Q: The target is a bacterial DUF2200 domain-containing protein: MHRLFTMSFATIYPLYVQKVERKGHTREELNEVLEWLTGFDEAALERHIAAGTTVQELFEDAQLNPNASLITGVICGIRVEEIEDPLMQKIRYMDKLVDELARGKKMTSILRAA

The starting binder is a nanobody, numbered sequentially along its chain: QLQLVETGGGLVKPGGSLRLSCVVSGFDFDPAVMAWVRQAPGKELEWVSSIITLNNITYYEDSVKGRFTISTDNAKNTLYLQMSSLKPEDTAVYYCARHPSPWYVFSLGPHHWGQGTQVTVSS

Here is the predicted structure of the unmutated complex.
């Protein structure tokens, strides 16, 4: 669990790209989801990927979307709203949204609105 | 259906070596997290090693670093664990596991599992 936080986001990002592209979605759609969640613009997201920013550092630098708490449901057997560790919850928010994109949910549903 | 079949276990003396194999079928091998986990008699499952198949980044539990090597042959859809300098405490059933998400490289979470192969290290 703790080792997960020191993984480079650059290790994760290409796997997410492949996951969504195999399902007919684009890297641009993926970036839109990631930017919505983290508050980064495209340039900041690209800098973090290029710099090898750790997952922990990424989320420490992020300004998480205030609607992230509307993200509920199960990813890999765990309900995201029930996760107690704040950093792990943020990771699972990201994983949940990327999974929704890969499954073909509409962007308007993925990007939660109050 | 996804199938994982482990082979290569056996009885070996302390200090010896074994190579475990896991043949995977019924899914795209790549991208995935492939892992070895083990269960010693009367103990909980323990994560041993993982590899991300897309880029061959590897991870090891501290007690096996320098003694065990995880690898893949993607053309054969096969995962390997080369074990050397084996100790009696390495005695366990070893399981091959797969998950499509990189967030599970250190996890014993919901993976697809094989049937296991027994490794016994004894004088």
């Amino acid at each position: 669990m703790h080792r997960l936080f020191t993984m480079s986001f650059a290790t994760i990002y290409p796997l997410y790209v492949q996951k969504v592209e195999r399902k007919g979605h684009t890297r641009e759609e993926l970036n839109e989801v990631l930017e919505w969640l983290t508050g980064f613009d495209e340039a900041a997201l690209e800098r973090h990927i290029a710099a090898g920013t750790t997952v922990q550092e990424l989320f420490e630098d992020a300004q998480l979307n205030p609607n992230a708490s509307l993200i509920t449901g199960v990813i890999c057997g765990i309900r995201v709203e029930e996760i107690e560790d704040p950093l792990m919850q943020k990771i699972r928010y990201m994983d949940k949204l990327v999974d929704e994109l890969a499954r073909g949910k509409k962007m308007t549903s993925i990007l939660r609105a109050a | 259906q996804l199938q994982l079949v482990e082979t290569g276990g056996g009885l070996v003396k302390p200090g010896g070596s074994l190579r475990l194999s896991c043949v995977v079928s019924g899914f795209d091998f790549d991208p995935a997290v492939m892992a070895w986990v083990r269960q010693a008699p009367g103990k909980e499952l323990e994560w041993v090693s993982s590899i991300i198949t897309l880029n061959n980044i590897t991870y090891y539990e501290d007690s096996v670093k320098g003694r065990f090597t995880i690898s893949t042959d993607n053309a054969k859809n096969t995962l390997y664990l080369q074990m050397s300098s084996l100790k009696p405490e390495d005695t366990a059933v070893y399981y091959c596991a797969r998950h499509p998400s990189p967030w599970y490289v250190f996890s014993l979470g919901p993976h697809h599992w094989g049937q296991g192969t027994q490794v016994t290290v004894s004088s």

A: All structures and outcomes here are model predictions, so experiments might show something different.

Q: What happens with Pro31 to Ser in the binder's CDR1, together with Asn55 to Leu in CDR2?

A: This variant ranks better than the start and becomes the template, the design on which further edits are made. Pro31 rests against the target's Gln18, whereas Ser31 hydrogen-bonds to its Arg22. That arginine also gains contact with binder Asp28 and loses a hydrogen bond to the backbone of binder Asp30. Asn55 only grazes target Thr11, but Leu55 settles against Thr11 and Pro14, whose nonpolar surfaces plausibly suit leucine. Either edit could account for the gain.

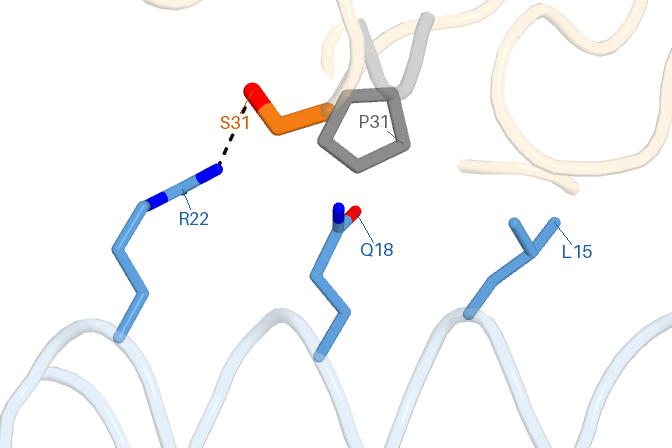
Pro31 to Ser, with the old side chain in gray, the new one in orange, and target Leu15, Gln18 and Arg22 in blue. Here and below, any dashes link polar atoms that lie close in one sampled model; the text goes by what most predictions agree on, which may be fewer bonds.

Q: How about Asp28 to Tyr in CDR1 with Tyr104 to Val in CDR3?

A: The pair ranks worse, so the template stays. Tyr28 still touches target Arg22 but lacks the charge for aspartate's salt bridge. Val104 is much shorter than tyrosine and gives up its contacts with target Cys76 and Arg92. Both losses may matter, even though binder Trp103 picks up target Met94.

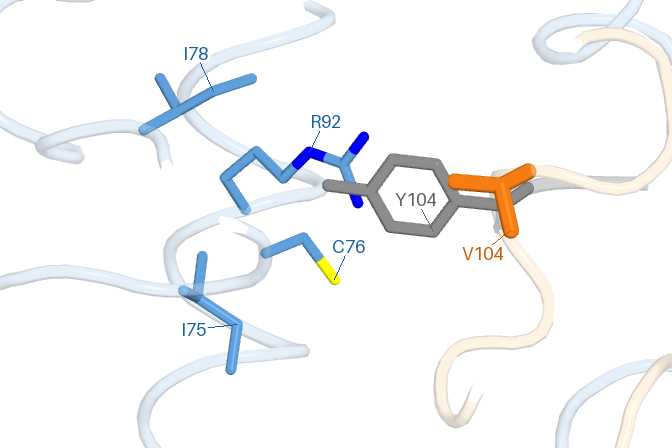
Tyr104 to Val, beside target Ile75, Cys76, Ile78 and Arg92.

Q: And Ser31 to Pro, combined with Ser101 to Asp in CDR3?

A: That ranks worse and is dropped. In the template, Ser31 hydrogen-bonds to target Arg22, and Ser101 to target Asp95. The variant cannot be placed reliably, so any reason is an inference: proline has no hydroxyl to offer the arginine, and Asp101 would bring a negative charge close to another.

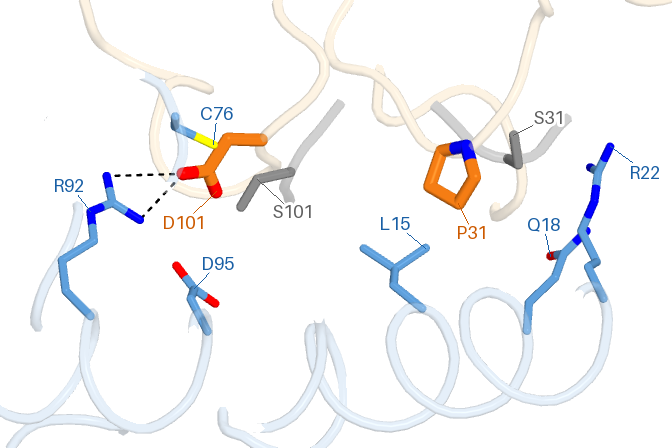
Ser101 to Asp and Ser31 to Pro, with target residues including Gln18, Arg22, Arg92 and Asp95.

Q: What does Pro102 to Val in CDR3 do alone?

A: It ranks better and is carried forward. Proline touches Ile12, Leu15 and Tyr16 on a target helix, and valine keeps Ile12 and Leu15. Binder Trp103 trades packing against target Leu4 and Tyr16 for Arg92 and Met94, while binder Ser31 loses its hydrogen bond to Arg22. Removing proline's ring may let the loop settle differently while keeping a nonpolar side chain on this patch.

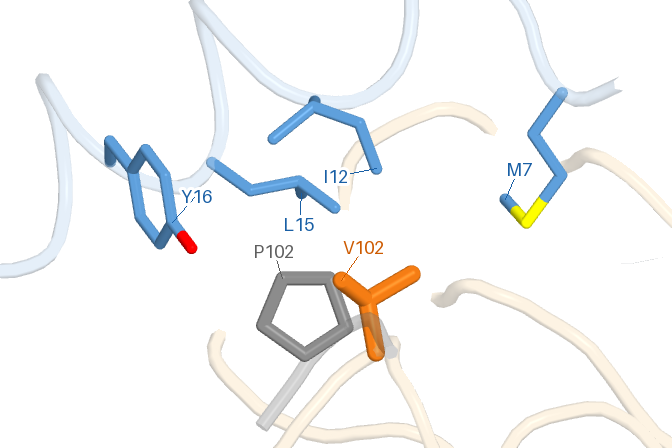
Pro102 to Val, near target Met7, Ile12, Leu15 and Tyr16.

Q: What comes of Ile52 to Gly in CDR2 plus Pro110 to Ile in CDR3?

A: The variant ranks far worse and is set aside. The template's Ile52 lies against target Leu15, and its Pro110 just brushes target Cys76. No dependable arrangement is predicted after the edits. Glycine removes a nonpolar side chain, and both edits could loosen their loops.

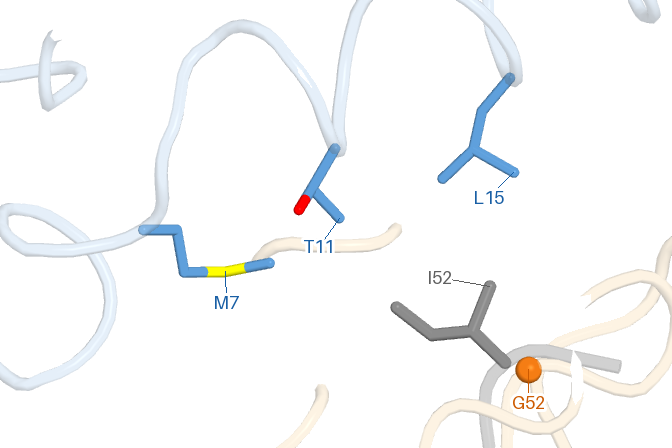
Ile52 to Gly, overlaid on the template's pose, with target Met7, Thr11 and Leu15.

Q: How does Ile52 to Leu fare with Tyr104 to Glu?

A: It ranks better, and both edits enter the template. Tyr104 lies against target Cys76 and Arg92 and hydrogen-bonds to the Cys76 backbone. Glu104 replaces all this with a salt bridge to Arg92. Leu52 only skims target Met7, Thr11 and Leu15, where isoleucine sits firmly on Leu15. Elsewhere, binder Ile57 meets target Thr11, and the framework engages target Arg3 through Trp47 and a backbone hydrogen bond from Tyr60. The charge pairing is an appealing explanation, but it is not isolated.

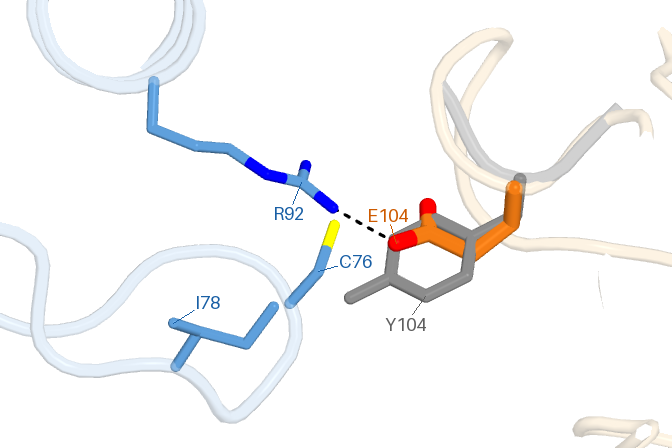
Tyr104 to Glu, with target Cys76, Ile78 and Arg92.

Q: What about Leu54 to Asp in CDR2 and Glu104 to Arg?

A: Together they rank far worse, and neither is kept. Leu54 normally covers target Leu15 and Gln18, while Glu104 pairs with target Arg92. The variant's placement is uncertain, but aspartate would put a charge against the nonpolar Leu15, and arginine would face another positive side chain.

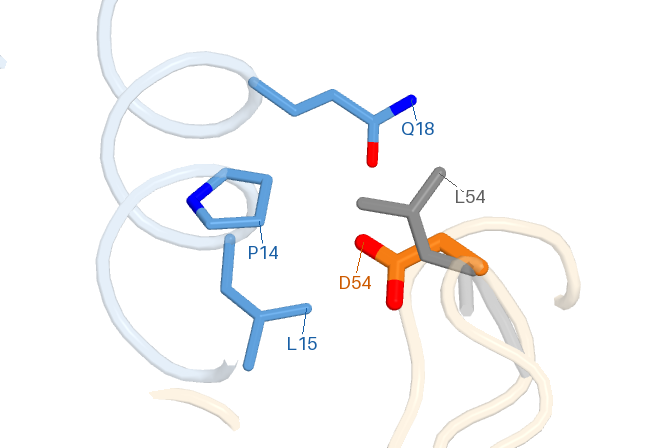
Leu54 to Asp, superimposed on the template's pose, with target Pro14, Leu15 and Gln18.

Q: And Leu108 to Pro in CDR3?

A: This one ranks better and becomes the template. Neither residue makes lasting contact with the target, and the only other change is that binder Ile57 leaves target Thr11. The contacts do not explain the gain, though proline might steady a useful loop shape.

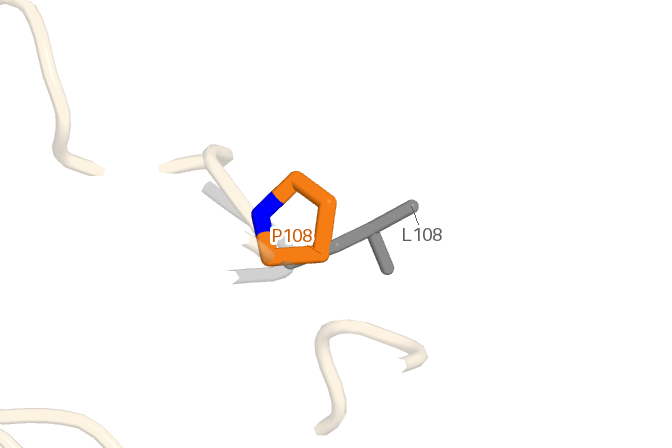
Leu108 to Pro, with no target residue close enough to draw.

Q: Where do Pro100 to Met and Phe106 to Ser, both in CDR3, leave the design?

A: It ranks far worse, so the template is unchanged. Pro100 sits against Cys76 in a target loop, and Phe106 spreads over target Arg3, Leu4 and Met7. The variant has no trustworthy predicted complex. Serine is probably too small and polar to replace the aromatic ring, although losing the proline could also disturb CDR3.

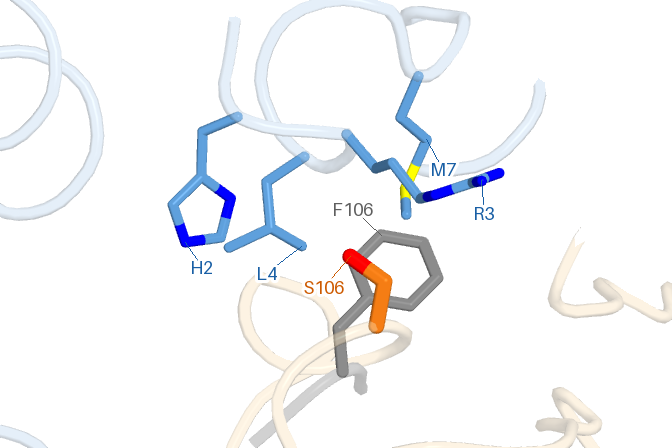
Phe106 to Ser, beside target His2, Arg3, Leu4 and Met7.

Q: What is the effect of Leu54 to Tyr?

A: By itself, it ranks far worse and is discarded. Leucine fits against target Leu15 and Gln18, whereas with tyrosine the binder finds no convincing position. This spot on the helix may lack room for a long, rigid ring.

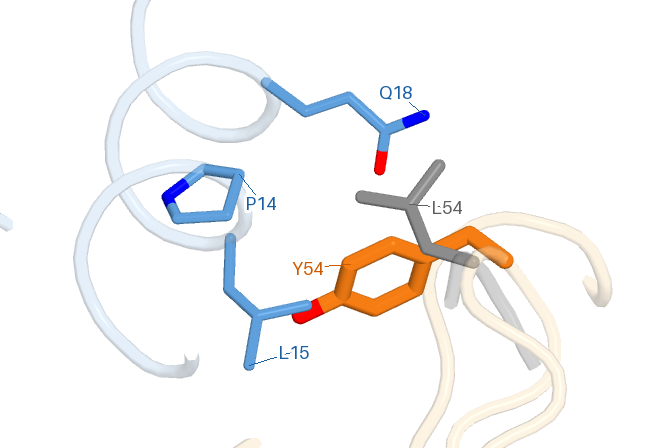
Leu54 to Tyr, laid onto the template's pose, with target Pro14, Leu15 and Gln18.

Q: How about Trp103 to Ile along with Phe106 to Ser?

A: This variant ranks far worse and goes no further. Trp103 reaches target Ile12, Val55, Ile91, Met94 and Asp95 and hydrogen-bonds to Tyr16, while Phe106 covers target Arg3, Leu4 and Met7. The new contacts cannot be predicted reliably. Removing both rings probably strips away much of the buried nonpolar surface, but their shares cannot be separated.

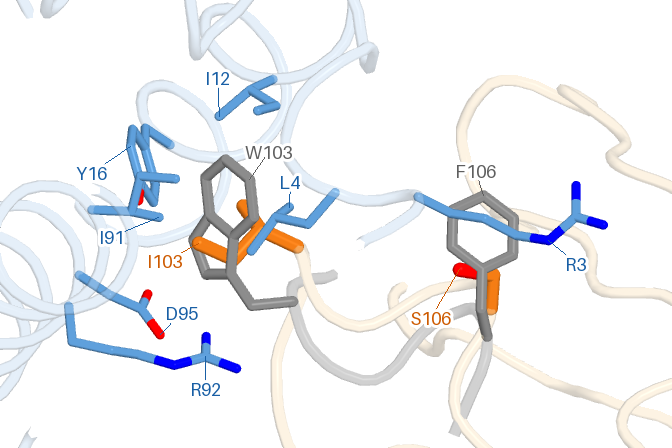
Trp103 to Ile and Phe106 to Ser, among target residues including Arg3, Leu4, Ile12, Tyr16 and Ile91.

Q: What does Ser31 to Ala do?

A: It ranks about the same, and the template keeps serine. By this point Ser31 only grazes target Gln18 and Arg22. Alanine rests against Arg22, and binder Ser101 gains a hydrogen bond to target Asp95. The hydroxyl at position 31 therefore seems dispensable.

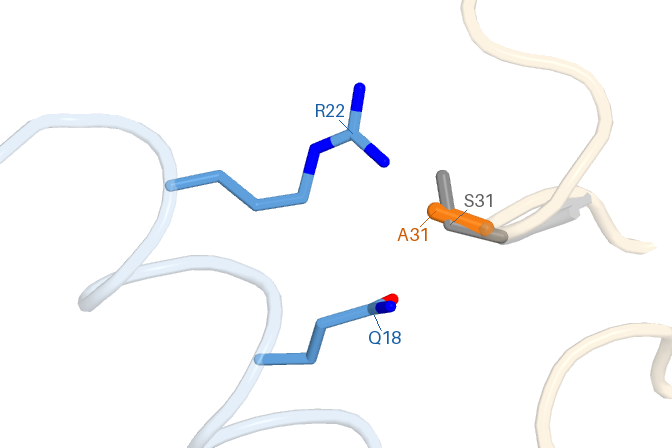
Ser31 to Ala, next to target Gln18 and Arg22.

Q: And Tyr59 to Met in CDR2?

A: That edit ranks far worse, so tyrosine stays. Tyr59 makes only glancing contact with target Arg3, Met7 and Thr11, yet the methionine variant has no well-defined placement. Such light contacts do not explain so large a drop. The ring may help support the binder's own surface.

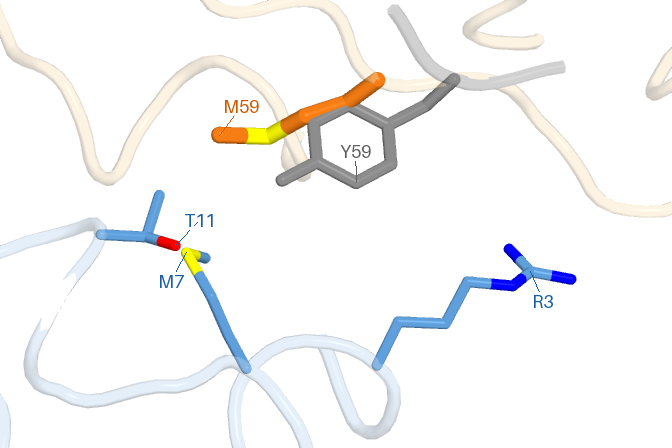
Tyr59 to Met, near target Arg3, Met7 and Thr11.

Q: How does Leu55 to Thr compare?

A: It ranks roughly level with the template and is not adopted. Leucine lies across target Thr11, Pro14 and Leu15, while threonine just reaches Pro14. Those leucine contacts apparently can be given up at little cost.

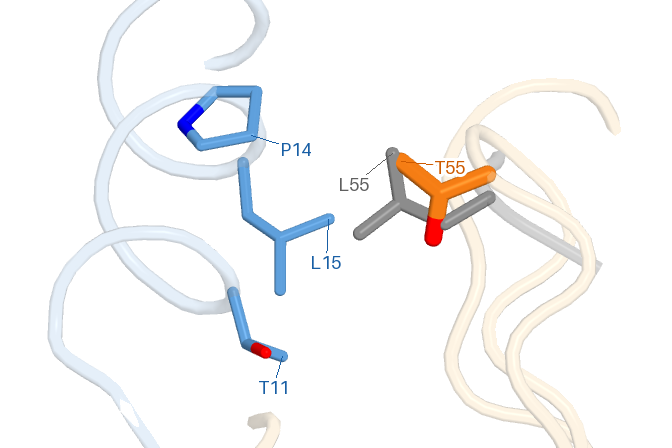
Leu55 to Thr, with target Thr11, Pro14 and Leu15.

Q: What if Ser31 to Ala is paired with Trp103 to Leu?

A: The ranking is essentially unchanged, and the template stays. Ala31 leans on target Gln18, which serine only skims. Leu103 keeps target Ile91 and Asp95 and adds Leu4 and Arg92, but loses Ile12, Val55, Met94 and the hydrogen bond to Tyr16. Meanwhile binder Leu54 meets target Pro14, binder His111 meets target Cys76, and binder Ser101 hydrogen-bonds to Asp95. These adjustments may compensate for the smaller side chain.

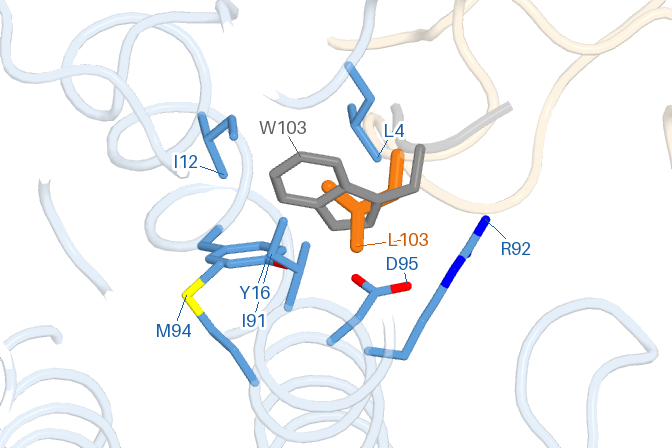
Trp103 to Leu, among target Leu4, Ile12, Tyr16, Ile91, Arg92, Met94 and Asp95.

Q: What happens with Leu55 to Trp?

A: The variant ranks far worse, so leucine remains. Tryptophan keeps contact with target Pro14 and Leu15 but loses Thr11, and the backbone hydrogen bond from binder Tyr60 to target Arg3 disappears. Since the smaller threonine is tolerated, bulk is a likely problem, perhaps nudging the binder out of position.

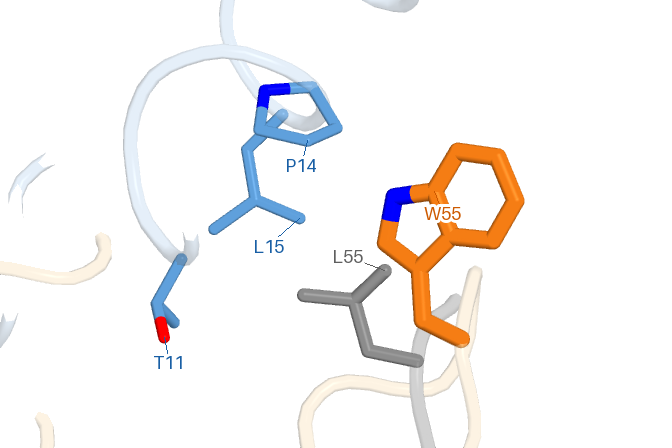
Leu55 to Trp, beside target Thr11, Pro14 and Leu15.

Q: And Leu54 to Asn with Glu104 to Arg?

A: This combination ranks far worse and is left behind. No reliable complex emerges to show what replaces Leu54 on target Leu15 and Gln18, or the Glu104 salt bridge to target Arg92. Repulsion between arginines is plausible, but an edit at position 54 alone can be very damaging, so Arg104 cannot be singled out.

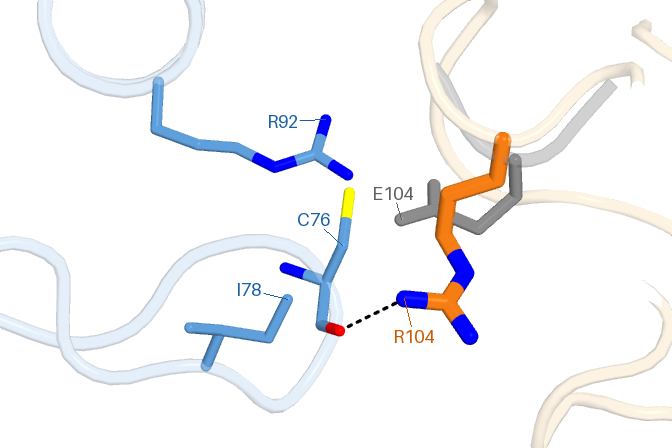
Glu104 to Arg, near target Cys76, Ile78 and Arg92.

Q: What about Ser31 to Gly with Thr53 to Ile in CDR2?

A: The pair ranks better and forms the new template. Gly31 keeps serine's faint contact with target Gln18 but not with Arg22, and position 53 has no steady contact before or after. Binder Asp28 gains a hydrogen bond to Gln18, while binder Asp30 loses a salt bridge to Arg22. That exchange does not clearly explain the gain, and either edit might act through loop shape.

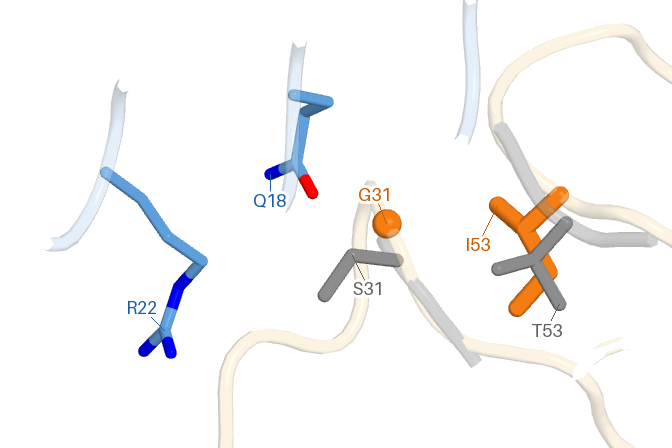
Ser31 to Gly and Thr53 to Ile, with target Gln18 and Arg22.

Q: How does Gly31 to Tyr do alongside Val105 to Leu in CDR3?

A: It ranks worse, and neither edit is retained. Tyr31 lies against target Gln18 and Arg22, where glycine hardly touches, and Leu105 meets target Met7 just as valine does. Binder Leu52 gains packing against target Leu15, and binder Trp103 a hydrogen bond to target Asp95, but binder Asp28 loses its bond to Gln18. Either larger side chain might crowd its surroundings despite the added contacts.

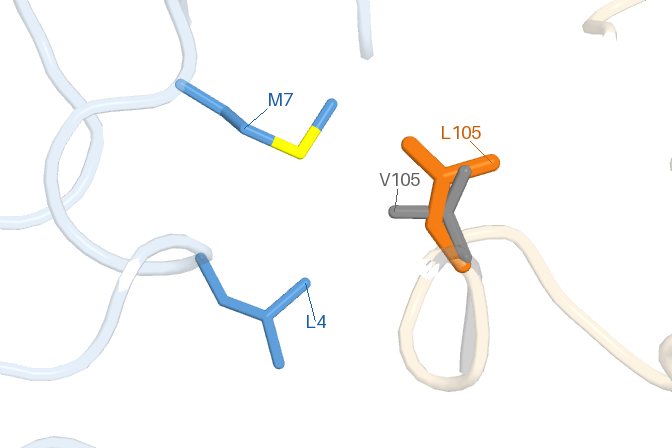
Val105 to Leu, beside target Leu4 and Met7.

Q: Which design comes out on top?

A: The template carrying Pro31 to Gly, Ile52 to Leu, Thr53 to Ile, Asn55 to Leu, Pro102 to Val, Tyr104 to Glu and Leu108 to Pro. It ranks far better than the start, and its interface is predicted with confidence. Its sequence is: QLQLVETGGGLVKPGGSLRLSCVVSGFDFDGAVMAWVRQAPGKELEWVSSILILLNITYYEDSVKGRFTISTDNAKNTLYLQMSSLKPEDTAVYYCARHPSVWEVFSPGPHHWGQGTQVTVSS

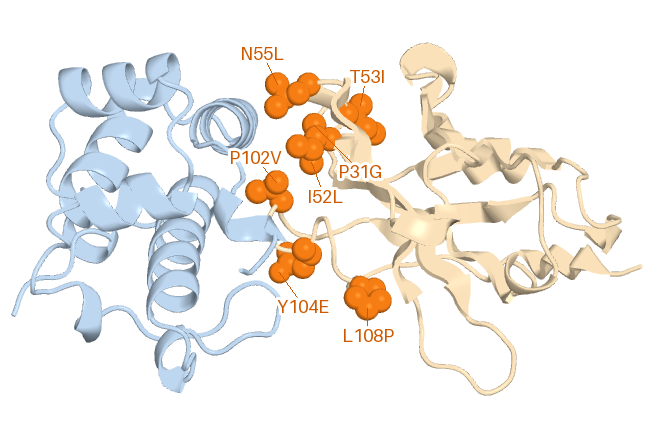
The whole final complex, with the target in pale blue, the binder in pale orange, and side chains that differ from the start as orange spheres.

Q: What does this target want from a binder?

A: The predictions favor a nonpolar center supplied by CDR3 and CDR2. Binder Val102 covers target Ile12 and Leu15, while Val105 and Phe106 cover target Met7, Arg3 and Leu4. Trp103 sits among the target's helices, although leucine is tolerated there alongside Ala31. Leucine is preferred at binder position 54, against target Leu15 and Gln18, and a modest side chain such as leucine or threonine at 55.

Around that center, the favored designs offer acidic partners to the target's arginines, Asp28 for Arg22 and Glu104 for Arg92, while binder Pro100 and His111 meet target Cys76. They also keep a small residue at binder position 31, tyrosine at 59 and proline at 108, despite little or no direct contact.

The predictions argue most clearly against large aromatic residues at binder positions 54 and 55 and methionine at 59. On the less certain evidence of paired edits, they also disfavor glycine at 52, aspartate or asparagine at 54, serine at 106, and like charges facing target Arg92 or Asp95.